User: How can a small helical protein grip a surface where hydrophobic patches lie among charged side chains and exposed backbone? The target is 5-formyltetrahydrofolate cyclo-ligase from an Oscillospiraceae bacterium, and the design is a 79-residue minibinder.

Target: MKSKFRKECLEKREKIKRQNLDLKVLSLEEYKNAKTVFIYLSTPFEIDTMGILHKTLKEKTVLVPYCVDDKGNMIACKIDSLCDVKEGRFSILEPKNPIEYTKNIDFTLVPGVAFSKDGYRIGYGKGYYDRFLKTHKTFSVGLSSDELLFDKIPTDSFDVKLNMIITPTKEIKI

Starting binder: MSWEEIARLFAKAYREGDVEAVERELVRRGILDPKNEQKRRNLIQGFLEFLAKSGLPSEEVIAVLRVLMEVWRKYFGVR

Predicted structure:
Amino acid sequence: MKSKFRKECLEKREKIKRQNLDLKVLSLEEYKNAKTVFIYLSTPFEIDTMGILHKTLKEKTVLVPYCVDDKGNMIACKIDSLCDVKEGRFSILEPKNPIEYTKNIDFTLVPGVAFSKDGYRIGYGKGYYDRFLKTHKTFSVGLSSDELLFDKIPTDSFDVKLNMIITPTKEIKI
Amino acid sequence: MSWEEIARLFAKAYREGDVEAVERELVRRGILDPKNEQKRRNLIQGFLEFLAKSGLPSEEVIAVLRVLMEVWRKYFGVR
Repeated sequence: MKSKFRKECLEKREKIKRQNLDLKVLSLEEYKNAKTVFIYLSTPFEIDTMGILHKTLKEKTVLVPYCVDDKGNMIACKIDSLCDVKEGRFSILEPKNPIEYTKNIDFTLVPGVAFSKDGYRIGYGKGYYDRFLKTHKTFSVGLSSDELLFDKIPTDSFDVKLNMIITPTKEIKI
Repeated sequence: MSWEEIARLFAKAYREGDVEAVERELVRRGILDPKNEQKRRNLIQGFLEFLAKSGLPSEEVIAVLRVLMEVWRKYFGVR
């Protein structure tokens, strides 16, 4: 069920013009009040976070993901500048010198292939963010296109609800 | 070609909405090669390092990053 739905959404996503949601994210009170912000390093097919990354680096503590294995284990790593990242495996940007950040993380941008209005997401199949969010109290915001936001999506008991989902036309508190 | 010159081309492309013109120029100069993964990695890494140190206004840094991502989209996953 999930893998068929994910495949259909991935094919749909390839045809959607890449977007950013900078103005909406930067305007959130939860972002403005956050001292530490965990920001995914967007691929060319994800909602673009590079503008948010640049602006956040000037004002706050920025954390970026490092996938420690292919089994769903991920750590948040502090960076101080754009020169602290490199192109890693599968052409995904990652920190050059990954060191796990163990303090509180106030605000987290969450990537996904598809999202539901009730707060779930379909990722790439390894559960990195579901596993991370189970063990980290953080205000979590999913970024999606309007076309990949559904009323319902396939879920299981492992899946974790986000706090908010933002699209070009919607801001949904969960 | 210097990173400053490349960044000016990217900023111009962003303002004019013509990423293809910048991509053609980078290919013509041998900076970008669709069949050369290492040149692509060098371009991405060089820009990240330049932008980190440049002192450019934030709107210009963001414009350059967006054009870089558009150029990268065409080569994402290419070996």

Expert: It has to cover the patches while giving nearby polar groups suitable partners. The binder's third helix lies along target Leu82, Cys83 and Glu87, while its fourth helix and the following loop cover target His54, Met50, Pro44 and Phe45. All structures and outcomes here are computed predictions, untested by experiment.

User: With the starting binder as the current lead, what does leucine in place of Trp72 do?

Expert: Predicted affinity is about the same, so the lead stays. From the fourth helix, tryptophan rests against target Pro44, Ser91 and Leu93, whereas leucine only grazes Pro44. Binder Arg40 gains a hydrogen bond to target Ser91, which may offset the lost packing.

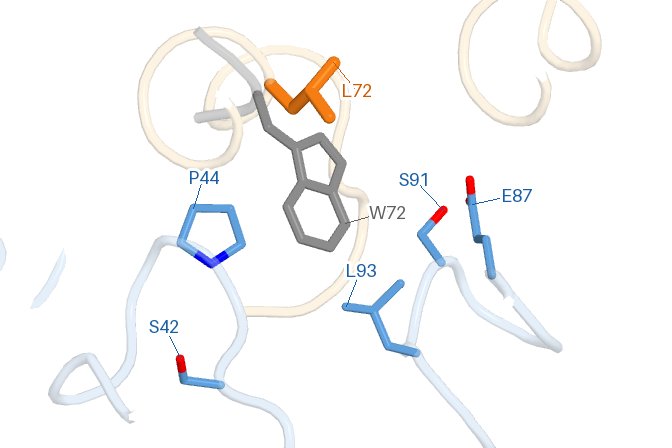
Leucine (orange) in place of binder Trp72 (gray), with target residues including Pro44, Ser91 and Leu93 in blue. Each close-up shows one of several predicted models, with close polar atoms joined by dashes; some don't hold up in repeat predictions, and the text doesn't count them.

User: And valine in place of Leu48, in the third helix?

Expert: This candidate is predicted to bind far worse. Leucine only brushes target Leu82, Cys83, Val85 and Leu93, yet with valine the binder has no reliable placement. Leucine's reach and shape may suit this hydrophobic patch, and valine is also less favorable in helices.

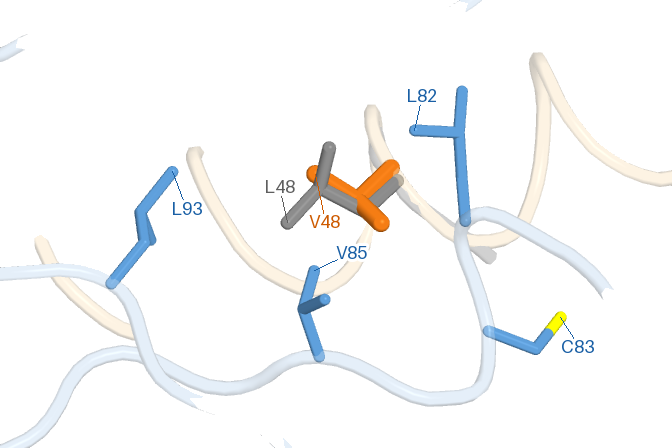
Valine in place of binder Leu48, near target Leu82, Cys83, Val85 and Leu93.

User: What about tyrosine in place of Leu65?

Expert: It comes out level with the current lead and is not kept. Either side chain reaches target Met50 from the fourth helix, suggesting room for a ring. Elsewhere, hydrogen bonds to target Ser91 appear while one to Asn20 disappears.

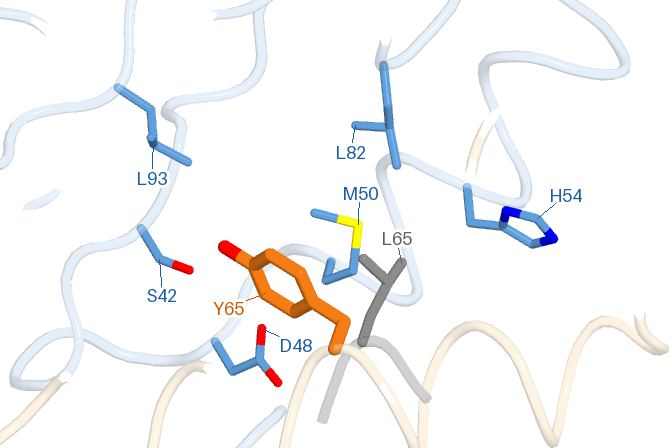
Tyrosine in place of binder Leu65, near target Met50, His54 and Leu82.

User: How does arginine in place of Leu48 fare?

Expert: Predicted affinity decreases sharply. Leucine's light contacts give way to an uncertain binding arrangement. A long, charged side chain is probably a poor match for target Leu82, Val85 and Leu93.

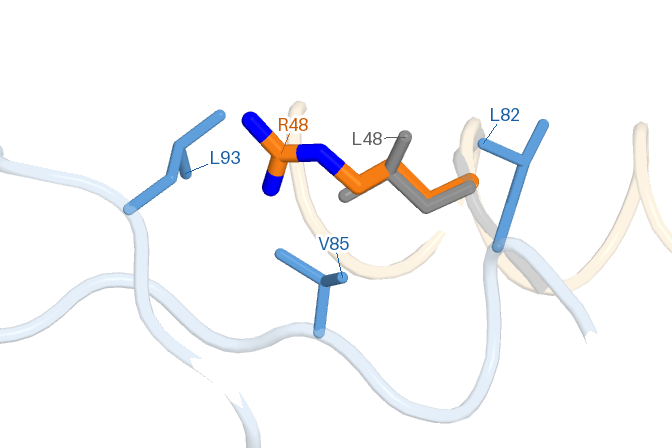
Arginine in place of binder Leu48, beside target Leu82, Val85 and Leu93.

User: In the loop after the fourth helix, what about glutamine in place of Phe76?

Expert: That is predicted to bind worse. Phenylalanine lies against target Thr43, Pro44, Phe45 and Ser91, while glutamine retains only Pro44 and Phe45. A broad aromatic ring seems to cover this surface better than a flexible amide.

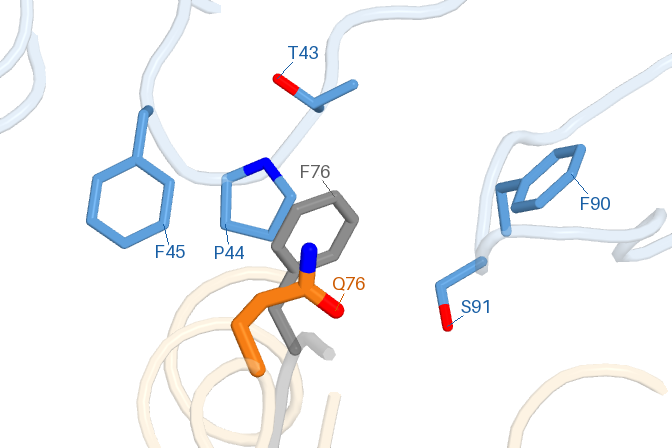
Glutamine in place of binder Phe76, with target Thr43, Pro44, Phe45 and Ser91.

User: What happens with tryptophan in place of Gln45?

Expert: The candidate comes out far behind in the prediction. Glutamine, in the third helix, lightly meets target Cys83, Val85, Lys86, Glu87 and Lys96. Tryptophan leaves no dependable pose, perhaps because its bulk crowds this largely polar stretch.

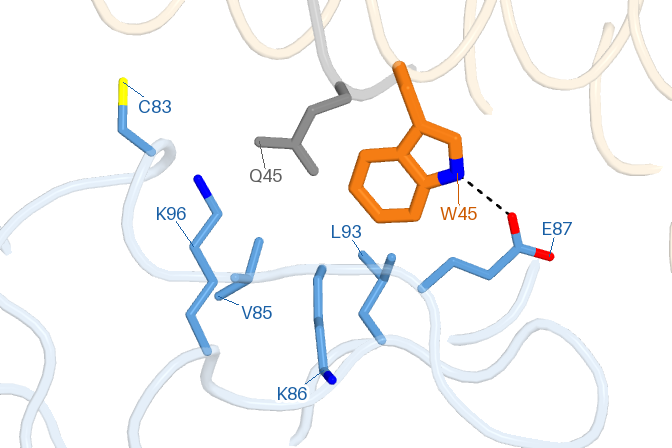
Tryptophan in place of binder Gln45, near target Val85, Lys86 and Glu87.

User: And leucine in place of Arg40, in the same helix?

Expert: It is predicted to bind much worse. Arginine forms a salt bridge with target Glu87, and the leucine candidate cannot be placed with confidence. Leucine cannot pair with a charge, though that alone need not explain so large a drop.

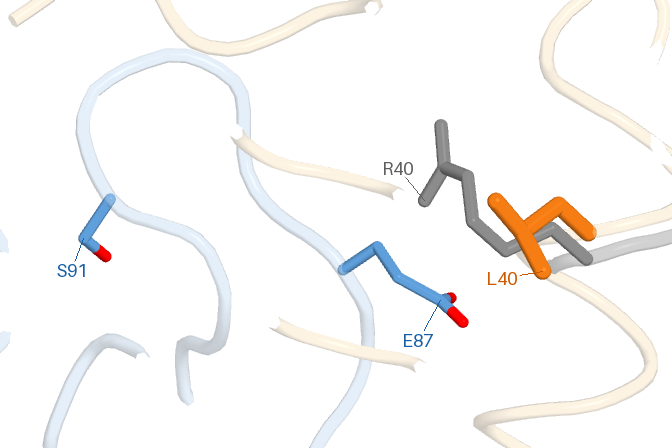
Leucine in place of binder Arg40, near target Glu87 and Ser91.

User: What does valine in place of Ile62 do?

Expert: Predicted affinity hardly moves, and the current lead stays. Isoleucine, in the fourth helix, contacts target Gly51, His54 and Lys55. Valine is similarly branched but shorter, and keeps Gly51 and His54, which appears sufficient.

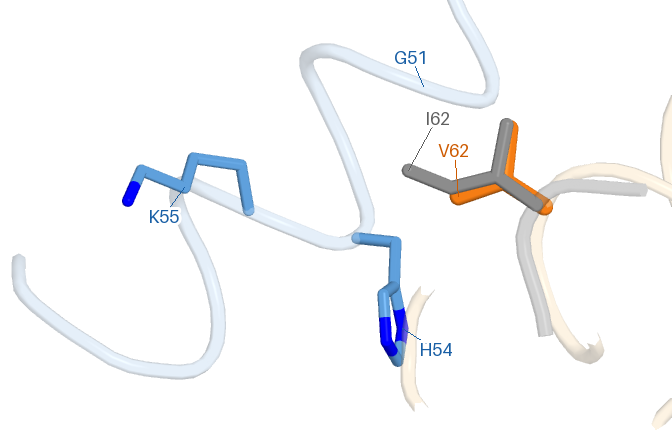
Valine in place of binder Ile62, with target Gly51, His54 and Lys55.

User: How about methionine in place of Leu51, in the third helix?

Expert: This one comes out behind in the prediction. Both residues just skim target Leu82, but binder Ser58 loses its hydrogen bond to target His54. The more flexible methionine may support the helices' arrangement less well.

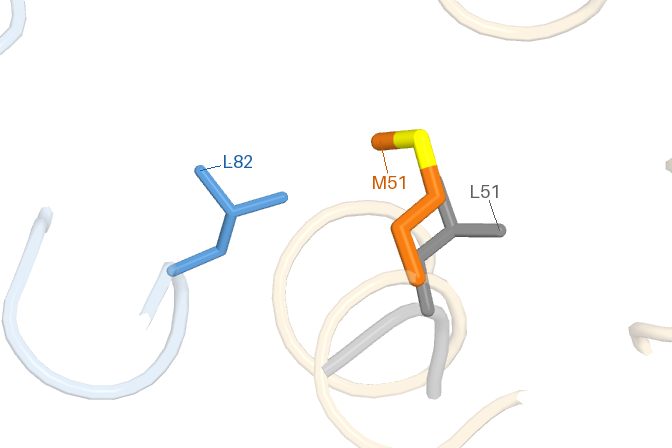
Methionine in place of binder Leu51, beside target Leu82.

User: What about lysine in place of Leu48?

Expert: Predicted affinity decreases greatly. As with valine and arginine, no trustworthy pose emerges. Together, these replacements suggest that the patch around target Val85 needs both leucine's nonpolar character and its shape, however light the contact looks.

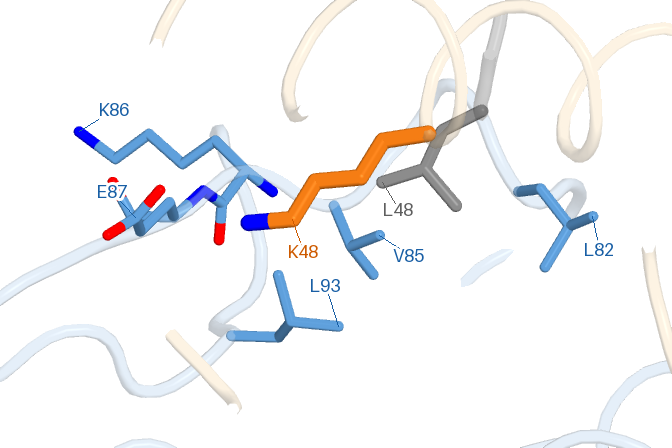
Lysine in place of binder Leu48, overlaid on the earlier design's pose, near target Leu82, Val85 and Leu93.

User: And serine in place of Arg41?

Expert: The prediction is essentially a tie, so arginine stays. From the third helix, it leans on target Glu87 and hydrogen bonds to its backbone. Serine also hydrogen bonds to Glu87, which may be enough even though binder Arg40 loses its salt bridge.

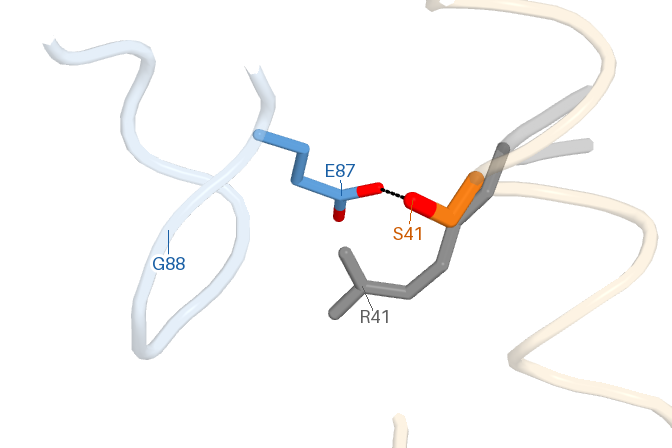
Serine in place of binder Arg41, with target Glu87 and Gly88.

User: What follows from leucine in place of Ala52?

Expert: The candidate is predicted to bind far worse. Alanine, in the third helix, sits against target Leu82 and Cys83, and with leucine the binder's position becomes uncertain. A larger, purely nonpolar group may crowd the spot without offering a compensating interaction.

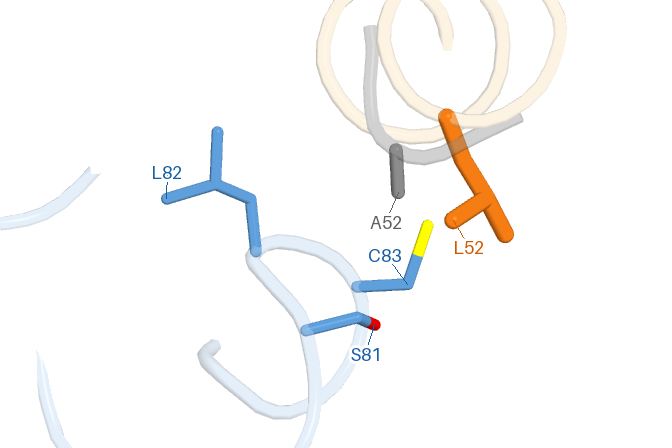
Leucine in place of binder Ala52, near target Ser81, Leu82 and Cys83.

User: How does proline in place of Arg40 compare?

Expert: It finishes about even in the prediction and is not carried forward. Proline makes no lasting target contact, so the salt bridge to target Glu87 goes, as does binder Arg41's hydrogen bond to that residue's backbone. The bridge therefore looks dispensable, and the contacts do not explain why proline is tolerated when leucine is not.

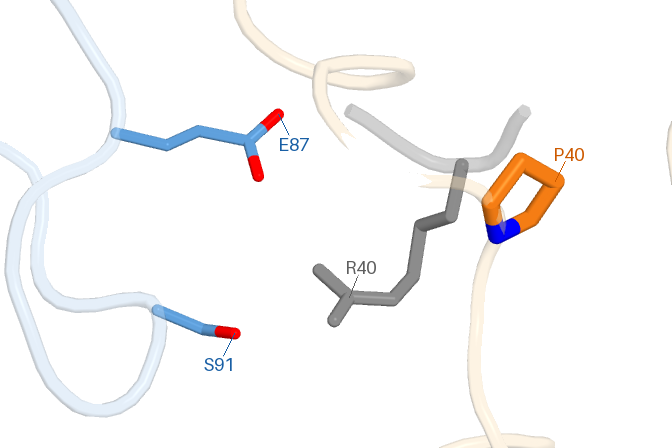
Proline in place of binder Arg40, near target Glu87 and Ser91.

User: What about asparagine in place of Leu51?

Expert: Predicted affinity decreases. The faint contact with target Leu82 disappears, although binder Arg40 gains a hydrogen bond to target Ser91. Since methionine also falls behind, leucine's shape may matter along with its hydrophobicity.

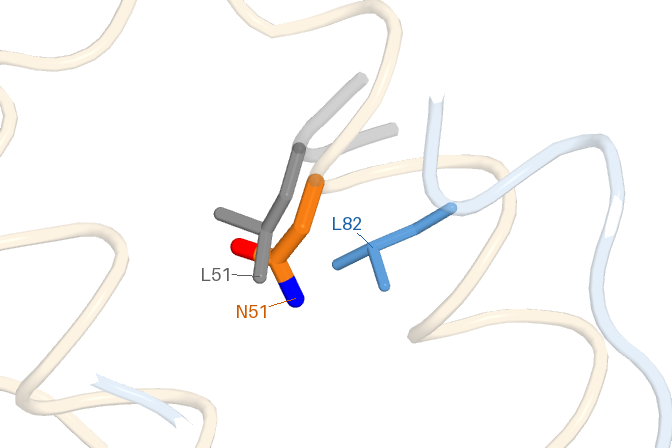
Asparagine in place of binder Leu51, beside target Leu82.

User: And aspartate in place of Ala52?

Expert: This candidate is predicted to bind far better and becomes the current lead. Aspartate keeps alanine's contacts with target Leu82 and Cys83, fits against Ser81, and hydrogen bonds to both Ser81 and the Leu82 backbone. Binder Leu48 also settles onto target Val85. Aspartate and leucine branch similarly, so their opposite outcomes probably reflect the carboxylate's ability to accept hydrogen bonds here.

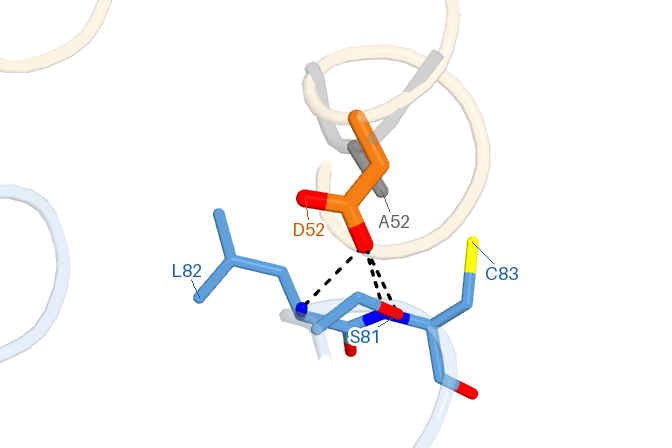
Aspartate in place of binder Ala52, with target Ser81, Leu82 and Cys83.

User: With Asp52 carried forward, what does tyrosine in place of Glu49 do?

Expert: It comes out far behind the current lead in the prediction. Glutamate, in the third helix, forms a salt bridge with target Lys96, while tyrosine merely grazes target Cys83. Binder Gln45 also loses its hydrogen bond to the target's Val85 backbone, and binder Trp72 leaves target Glu87. The charge pair may help hold this helix in position.

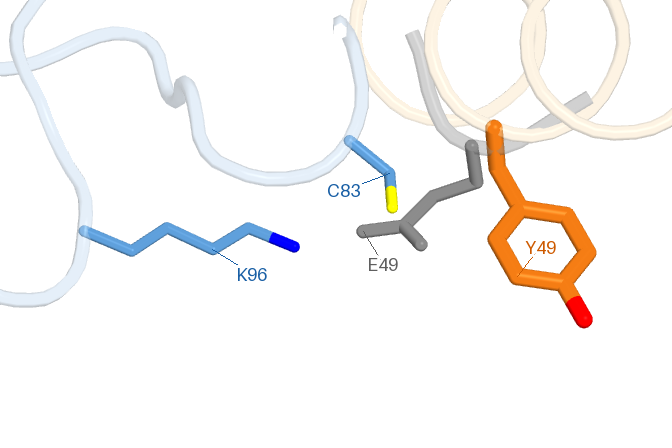
Tyrosine in place of binder Glu49, near target Cys83 and Lys96.

User: How about glutamine in place of Met69, in the fourth helix?

Expert: Predicted affinity decreases steeply. Methionine nestles among target Arg18, Thr43, Pro44 and Met50. Glutamine hydrogen bonds to Arg18 and the Ser42 backbone but gives up Thr43 and Pro44, and hydrogen bonds to target Val85 and Asn20 vanish elsewhere. The new bonds probably cannot repay the lost packing and the cost of stripping water from an amide.

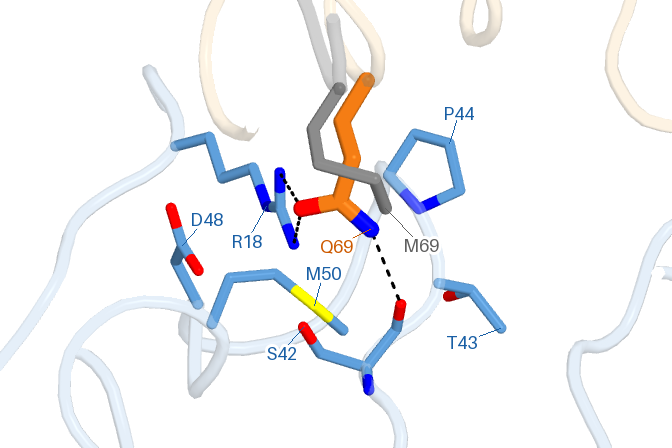
Glutamine in place of binder Met69, among target Arg18, Ser42, Thr43, Pro44 and Met50.

User: And tyrosine in place of Phe76?

Expert: It is predicted to bind better and becomes the current lead. The ring still covers target Thr43, Pro44, Phe45 and Ser91, and tyrosine adds a hydrogen bond to the Ser91 backbone. Unlike glutamine here, it supplies a polar group while preserving the aromatic surface, which likely explains the gain.

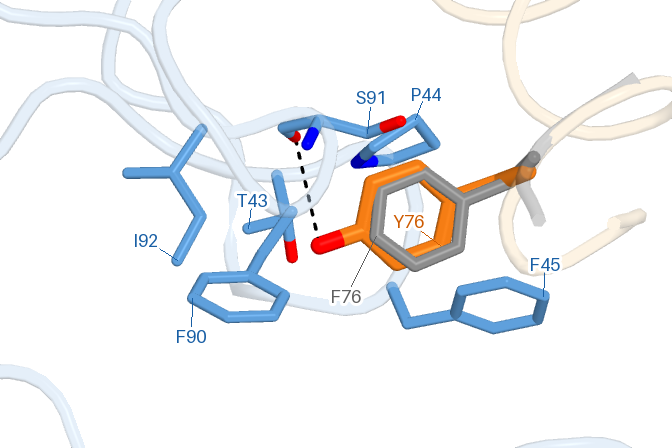
Tyrosine in place of binder Phe76, with target Thr43, Pro44, Phe45 and Ser91.

User: Which design is best overall?

Expert: The one with aspartate in place of Ala52 and tyrosine in place of Phe76. It is predicted to bind far better than the starting binder, and its interface is modelled with confidence.

Final binder: MSWEEIARLFAKAYREGDVEAVERELVRRGILDPKNEQKRRNLIQGFLEFLDKSGLPSEEVIAVLRVLMEVWRKYYGVR

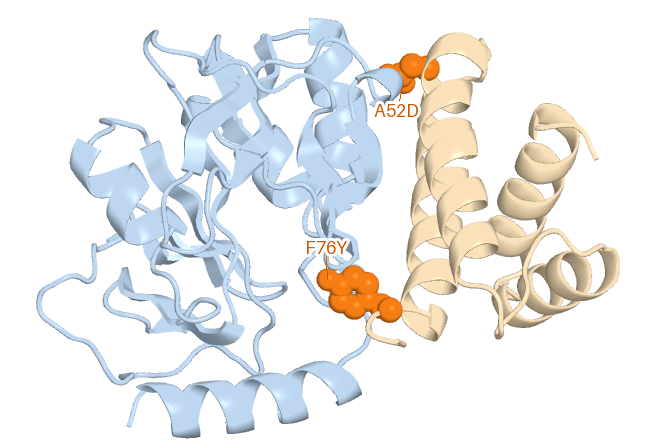
The whole final complex, with the target pale blue, the binder pale orange, and binder Asp52 and Tyr76 as orange spheres.

User: What does this target want from a binder?

Expert: The predictions favor hydrogen bonds added on top of existing packing. Binder position 52 suits aspartate, facing target Ser81 and the Leu82 backbone. Position 76 suits an aromatic ring over target Pro44 and Phe45, preferably with a hydroxyl that reaches the Ser91 backbone.

They also favor keeping binder Leu48 and Leu51 by the patch around target Leu82, binder Met69 against target Pro44 and Met50, and binder Glu49 paired with target Lys96. Binder Gln45 belongs here too, hydrogen bonding to the target backbone at Val85 and Glu87 in the final model. Binder positions 41, 62, 65 and 72 each tolerate the one replacement tried, without gain, while position 40 accepts proline but not leucine.

The changes to avoid, by these predictions, are charge or a shorter side chain at binder position 48, methionine or asparagine at 51, nonpolar bulk at 45 or 52, tyrosine at 49, and polar replacements that sacrifice packing at 69 or 76.